Point mutations in a minibinder against a Bacillaceae transposase/invertase

The target is a transposase/invertase of the TIGR01784 family from Bacillaceae, or possibly one domain of it: MMEKIDNLPEGEKEVVLQLPNSYFEKGKQKGIEEGMERGIEKGKQEGIKKRNQEVALKLIAKGIPISEIAEITELSQEEIKKLAVD

The starting design is a minibinder of 70 residues: MSPAELKRRVRRLLEGRDFDGALRTLEGARPKEGVKALMEVIGAAPEEAVEPYVAVLVRLVESIMRARAQ

Modelled complex:
């Protein structure tokens, strides 16, 4: 009952809802898409770094010099020294 | 052969579990190109394949170091 009275200006509310949604939703959708793209790239780089760290550990165990490991894995010598301690 | 052809051939050999063939192919390339190609294949590999592929990398690096020491 009261819900029908609340809907007397409904025609104006429906027109307003139809008009503004394209601008707001385009901006929101673009922000979500750009955020997902940055997150995927960051996750890919972290995965590559984790795998290179696994490689570095195996090379350390074989006695390969840290300078060679840094070139192979693209890790810094400081990062490799930390892996060797752990 | 080109870096892309090297990577593609090495990937195929590793997927077929021909680790000795992959190592021979890598040893025929320039050391930096072979190592880079193998690291790219390792980086794209499924998790279960990483261990045996890294074993090939260790063999390759040891071979390069032995050749430099002679």
């Amino acid at each position: 009952m009261m819900e029908k009275i609340d809907n007397l200006p409904e025609g104006e509310k429906e027109v307003v809802l139809q008009l503004p949604n394209s601008y707001f939703e385009k901006g929101k959708q673009k922000g979500i898409e750009e955020g997902m793209e940055r997150g995927i790239e960051k996750g890919k780089q972290e995965g590559i770094k984790k795998r290179n760290q696994e490689v570095a550990l195996k090379l350390i165990a074989k006695g390969i010099p840290i300078s060679e490991i840094a070139e192979i894995t693209e890790l810094s010598q400081e990062e490799i020294k930390k892996l060797a301690v752990d | 052969m080109s870096p892309a052809e090297l990577k593609r051939r090495v990937r195929r050999l590793l997927e077929g579990r021909d680790f000795d063939g992959a190592l021979r192919t890598l040893e025929g390339a320039r050391p930096k190109e072979g190592v880079k190609a193998l690291m790219e294949v390792i980086g794209a590999a499924p998790e279960e394949a990483v261990e045996p592929y890294v074993a090939v990398l260790v063999r390759l690096v040891e071979s390069i170091m032995r050749a430099r020491a002679q």

All structures and effects described here come from computational prediction, not from laboratory measurement.

Round 1 makes two mutations in the starting design, which serves as the first reference: K32Q in helix 3 and L57K in helix 4. K32 forms a salt bridge with target E71, and L57 grazes target V55 and I72. Computed binding goes down sharply, and the pair is dropped. The variant has no reliable placement on the target. Losing a salt bridge and bringing a charge near nonpolar side chains could both be costly, but their effects cannot be separated.

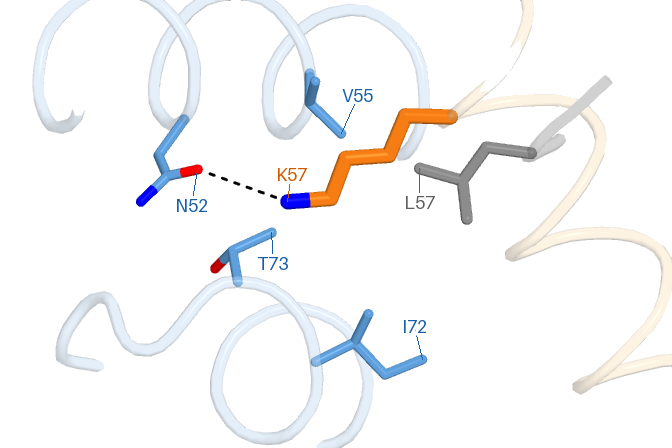
L57K, with the old side chain in gray, the new one in orange and target N52, V55, I72 and T73 in blue. The close-ups each come from a single predicted structure, whose polar contacts are dashed; the text follows the consensus of the predictions, so the two can differ.

Round 2 introduces E62R in helix 4, where the glutamate makes marginal contact with target K62. The predicted effect is strongly positive, and this variant becomes the reference. R62 donates a hydrogen bond to the backbone of target K62. Although an acid might seem the natural partner for a lysine, the arginine probably gains by reaching the main chain with its longer side chain.

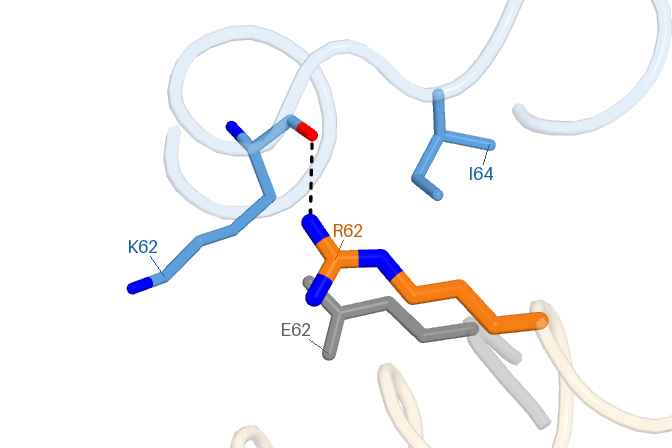
E62R beside target K62 and I64.

In round 3, V58R replaces a helix 4 valine that rests against target K62. The mutation is predicted to be highly deleterious and is not kept. No dependable bound arrangement emerges, so the cause is uncertain, but a long cation may fit poorly where a compact nonpolar group lay against a lysine.

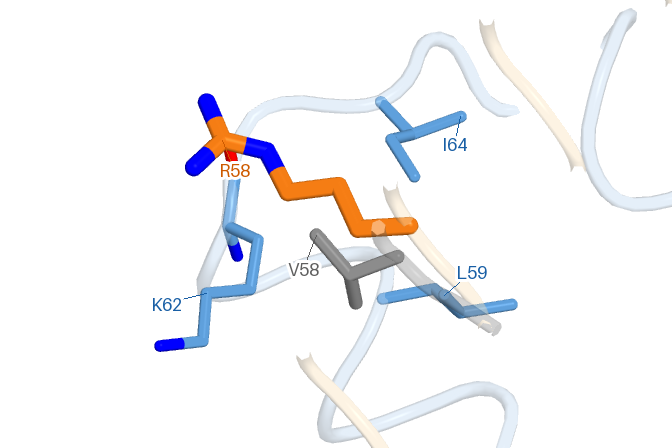
V58R with target L59, K62 and I64.

Round 4 tests L57F in helix 4. In the current reference, this leucine lies against target L59 and I72. Computed binding goes down steeply, so leucine stays. The modelled complex is too uncertain to assign new contacts. Since phenylalanine is also hydrophobic, the likely difficulty is the size and rigidity of its ring.

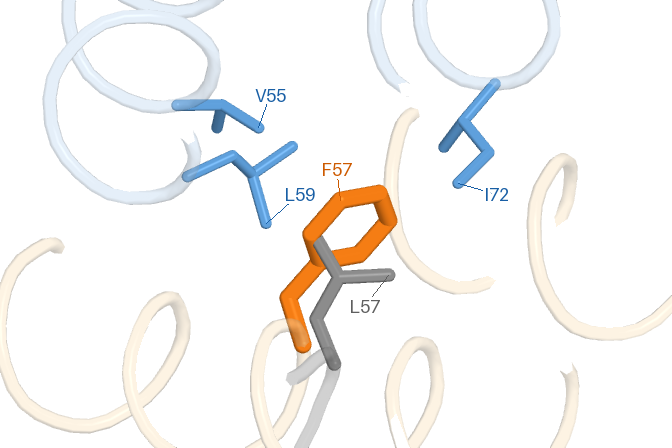
L57F near target V55, L59 and I72.

Round 5 combines V41I in helix 3 with E51D in helix 4. V41 has no persistent contact with the target, whereas E51 forms a salt bridge with target K58. The pair is predicted to be neutral, leaving the reference unchanged. I41 also stays clear of the target and D51 keeps the bridge, which suggests that either acid can reach the lysine.

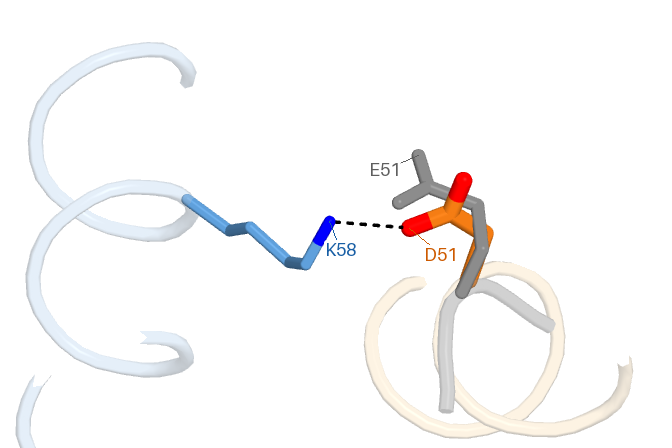
E51D and target K58.

Round 6 replaces two helix 4 arginines through R62S and R68I. R62 hydrogen-bonds to the backbone of target K62, and R68 forms a salt bridge with target E68. The predicted effect is strongly negative, and both arginines are retained. Neither S62 nor I68 holds a steady contact. Serine is presumably too short and isoleucine has no charge to offer, though the share of each in the loss is unknown.

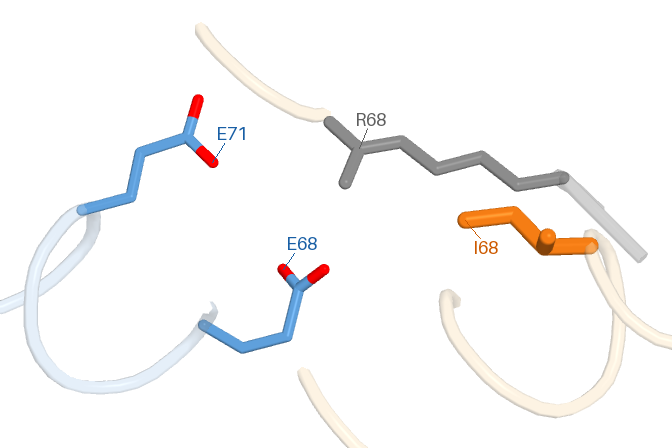
R68I with target E68 and E71.

Round 7 places E47H in helix 4. The glutamate forms a salt bridge with target R51 but also sits near the like charge of target E54. Computed binding is essentially unchanged, and the reference stands. H47 only brushes target R51, so the loss of an attraction may be offset by relief from a repulsion.

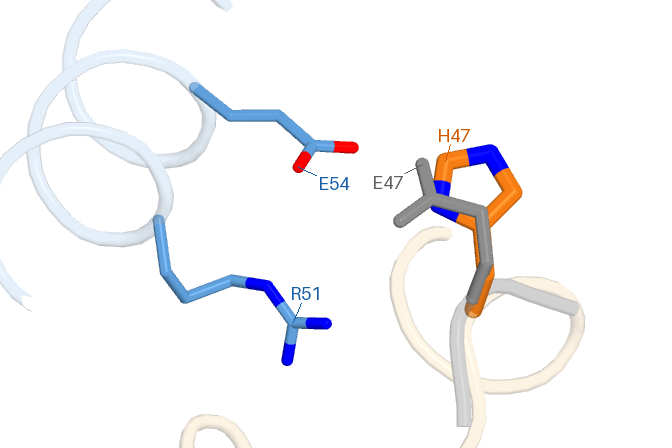
E47H beside target R51 and E54.

Round 8 pairs A45Q, in the loop between helices 3 and 4, with V54Y in helix 4. The backbone of A45 hydrogen-bonds to target R51, and V54 leans on target K58. Together the mutations are predicted to be very deleterious, and neither is adopted. Q45 loses the loop contact. Y54 hydrogen-bonds to target E54 and lies against target V55 and K58, while binder L57 moves from target L59 to V55. The lost bond, the rearranged packing or both may outweigh what the tyrosine adds.

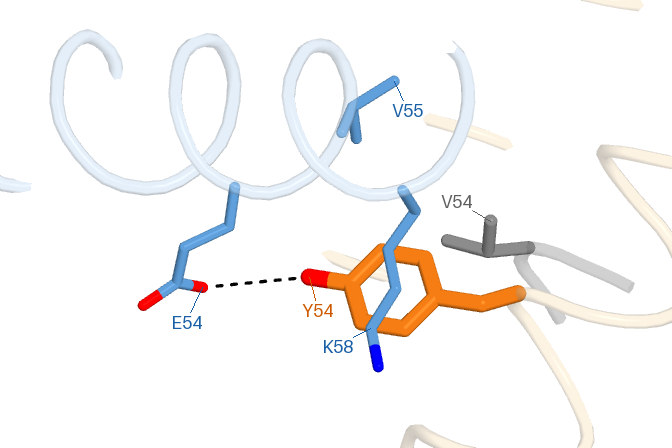
V54Y with target E54, V55 and K58.

In round 9, A45I alone alters the loop residue whose backbone bonds to target R51. Computed binding goes down, and alanine remains. I45 has no lasting contact with the target, although binder E47 gains a salt bridge with target K58. As the lost bond belongs to the main chain, a larger side chain probably disturbs the shape or position of the loop, which would also fit the behavior of Q45.

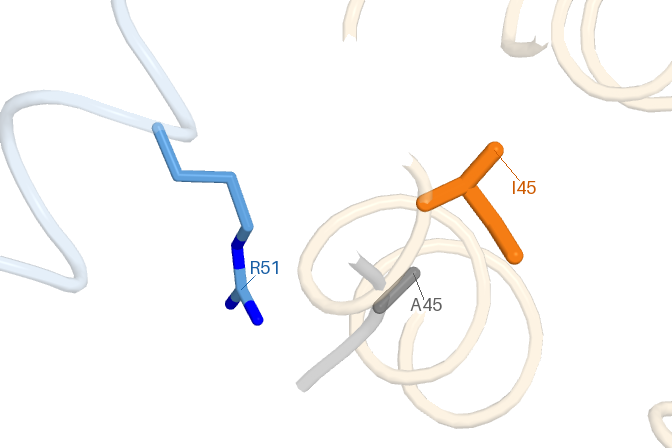
A45I and target R51.

Round 10 makes the single mutation V54F at the helix 4 valine that contacts target K58. The predicted effect is large and negative, and the variant is set aside. F54 spreads across target K58, L59 and K62, while binder L57 loses target L59 and binder E47 is no longer close to target E54. Both aromatic variants at position 54 thus separate L57 from the same partner, suggesting that a ring crowds the neighboring packing.

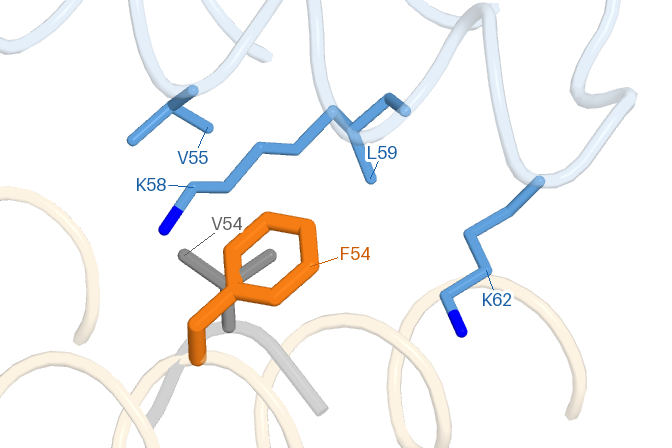
V54F among target V55, K58, L59 and K62.

Round 11 uses L57A to shorten the helix 4 leucine that touches target L59 and I72. This is predicted to be neutral and is not carried forward. A57 keeps contact with target I72, and the binder shifts. Its M39 trades target T73 for N52, its E51 bridges to target K62 instead of K58, and its E47 pairs with target K58 while moving away from target E54. The interface seems able to settle around a smaller residue here more readily than around a bulkier one.

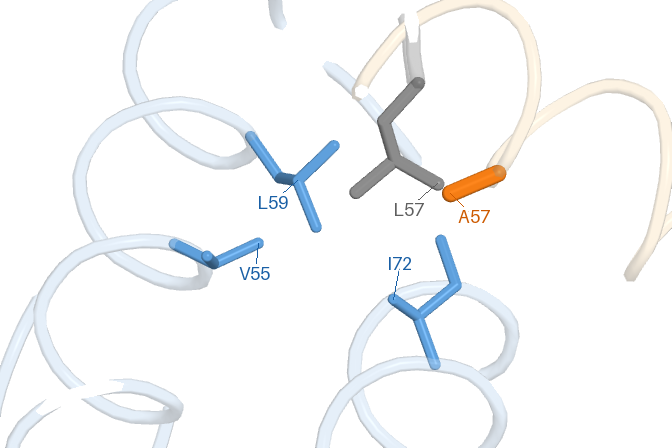
L57A with target V55, L59 and I72.

In round 12, E47G removes the helix 4 side chain that bridges to target R51 and lies near target E54. The predicted effect is negative, so the reference is retained. G47 makes no stable contact with the target. Histidine gives up the same bridge without a penalty, so the difference may lie in its remaining light contact or in the tendency of glycine to loosen a helix.

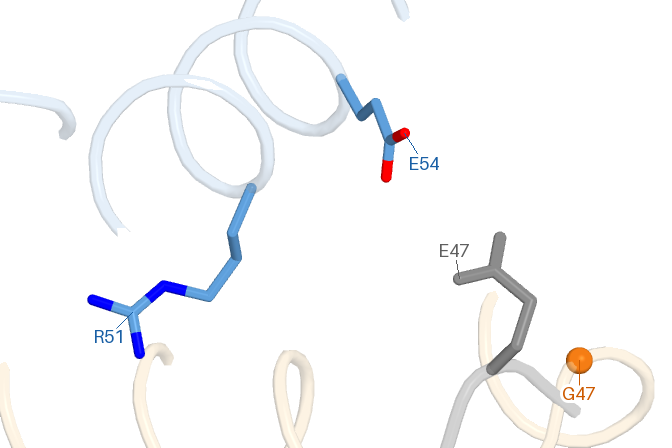
E47G near target R51 and E54.

Round 13 joins G43P in helix 3 to R68I in helix 4. G43 only skims target R51, while R68 has its salt bridge with target E68. Computed binding goes down markedly, and both mutations are discarded. The binder cannot be positioned with confidence. Proline may distort helix 3 and isoleucine cannot form the bridge, but neither mutation is tested alone.

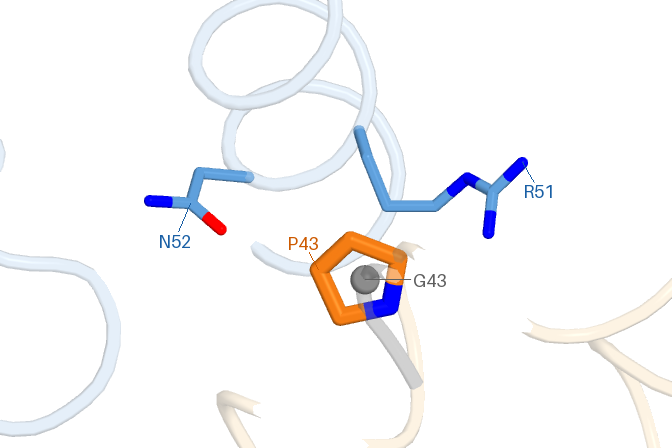
G43P with target R51 and N52, the variant superimposed on the pose of the earlier design.

Round 14 introduces M39L in helix 3, where methionine lies across target V55, I72 and T73. The mutation is predicted to be strongly deleterious, and methionine is kept. L39 still meets target V55 and I72 but no longer T73, and binder E47 moves away from target E54. These modest changes explain so large an effect only in part; the long, flexible methionine may follow this surface better than a branched leucine.

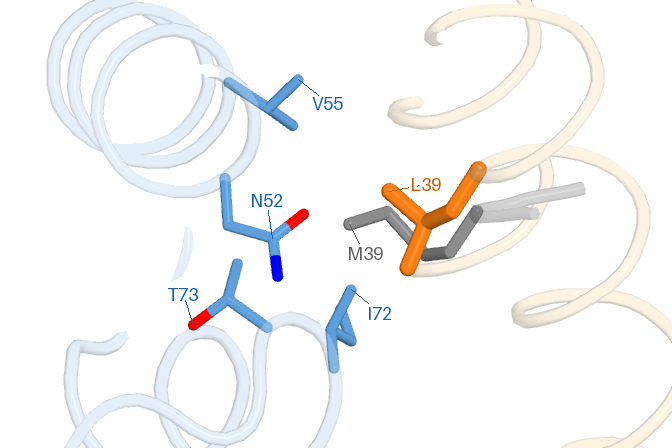
M39L beside target N52, V55, I72 and T73.

Round 15 reverses a charge in helix 4 with E51K, at the glutamate paired with target K58. The predicted effect is heavily negative, and the reference does not change. K51 finds no steady partner on the target, most likely because an attraction has become a repulsion between two lysines.

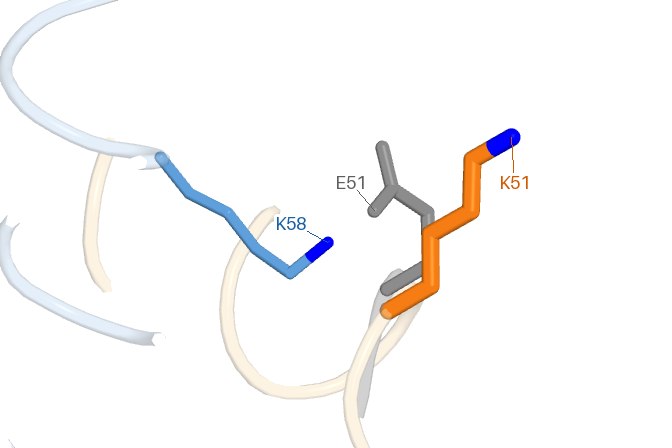
E51K and target K58.

Round 16 shortens two helix 4 acids through E47D and E51D. E47 bridges to target R51 while lying near target E54, and E51 bridges to target K58. Computed binding goes up, and both mutations enter the reference. The aspartates preserve both salt bridges, and D47 is no longer close to target E54. Keeping the attraction without the repulsion is a plausible reason. E51D is neutral alongside V41I, but E47D is never tested alone, so the gain belongs to the pair.

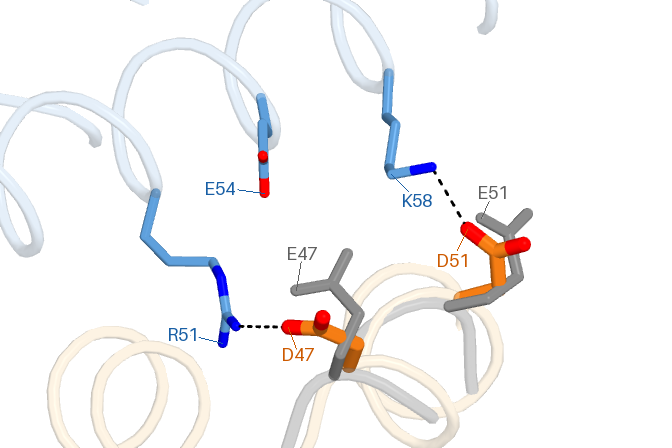
E47D and E51D with target R51, E54 and K58.

In round 17, G43Q adds a side chain at the helix 3 glycine that lightly touches target R51. It is predicted to be beneficial, and the variant becomes the reference. Q43 rests against target I48 and hydrogen-bonds to target N52. Glutamine probably helps by extending the interface with both its methylene groups and its amide, and it may also favor the helix more than glycine does.

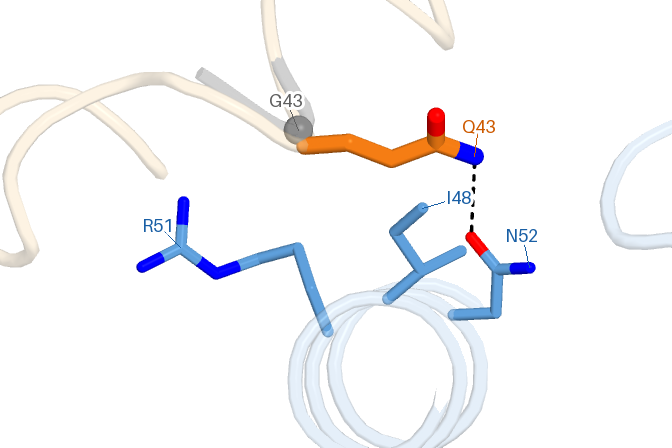
G43Q near target I48, R51 and N52.

Round 18 tests V61A in helix 4, where valine contacts target I64 and I72. Computed binding stays about level, and the reference keeps its valine. A61 retains only a faint contact with target I72. The contacts do not explain why this loss of packing costs so little.

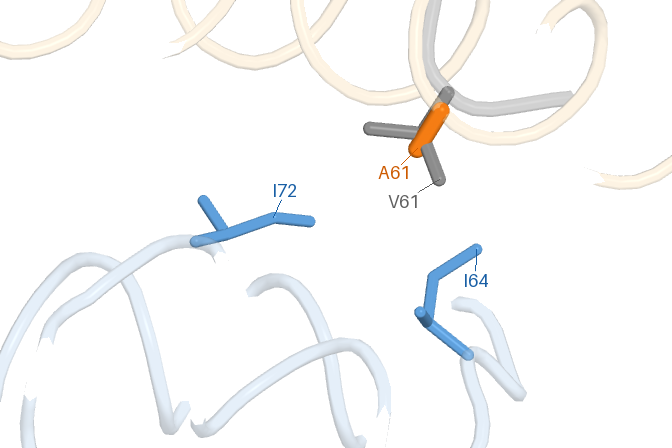
V61A with target I64 and I72.

Round 19 combines Q43F in helix 3 with V50D in helix 4. Q43 touches target I48 and hydrogen-bonds to target N52, while V50 lies against target R51 and K58. A large negative effect is predicted, and neither mutation is kept. F43 lies against target R51 and E54, D50 forms a salt bridge with target K58, and binder M39 gains contact with target N52. However, target R51 loses its packing with binder I42 and its bond to the A45 backbone, and binder V54 loses target V55. Disruption around the target arginine probably outweighs the new contacts, and either mutation could be responsible.

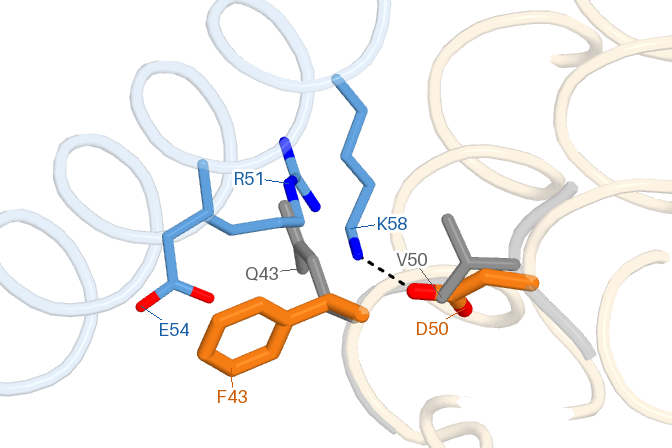
Q43F and V50D with target R51, E54 and K58, the earlier binder superimposed on the new pose.

The best design overall is the reference from round 17, which carries G43Q, E47D, E51D and E62R. Its interface is modelled with confidence, and its computed binding is far above that of the starting design. Its sequence is: MSPAELKRRVRRLLEGRDFDGALRTLEGARPKEGVKALMEVIQAAPDEAVDPYVAVLVRLVRSIMRARAQ

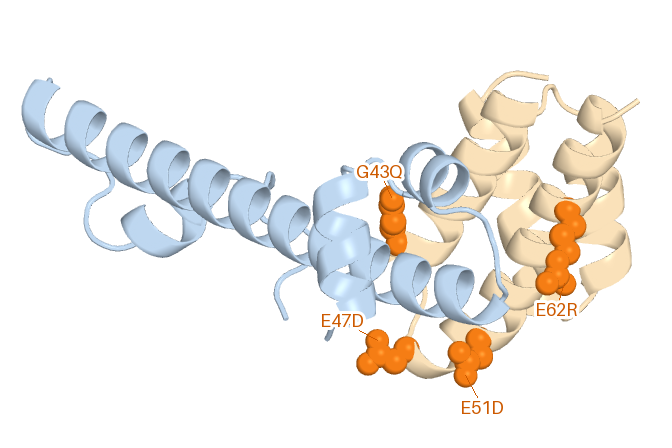
The final complex, with the target in pale blue, the binder in pale orange and the side chains that differ from the start as orange spheres.

Against this target, the predictions favor a closely fitted nonpolar center formed by binder helices 3 and 4. Methionine is preferred to leucine at position 39, across target V55, I72 and T73, and compact valines suit positions 54 and 58, against target V55, K58 and K62. Positions 57 and 61 take aliphatic side chains, and each tolerates alanine. Binder V35, I42, V50 and M65 complete the modelled packing, although their individual contributions are untested.

Around this center, the predictions favor polar side chains of suitable charge and reach. Aspartates at binder positions 47 and 51 pair with target R51 and K58, glutamine at 43 engages target I48 and N52, and arginine at 62 reaches the backbone of target K62. Alanine at 45 preserves the loop's hydrogen bond to target R51. Arginine at 68 pairs with target E68, though the evidence for its importance comes only from double mutations.

The predictions disfavor aromatic rings at binder positions 54 and 57, positive charge at 51 and 58, added bulk at 45 and glycine at 47. Proline or phenylalanine at 43, aspartate at 50, lysine at 57 and the loss of binder K32 also warrant caution, but each appears only alongside another mutation. New contacts appear most useful when they leave the existing packing and the bonds around target R51 intact.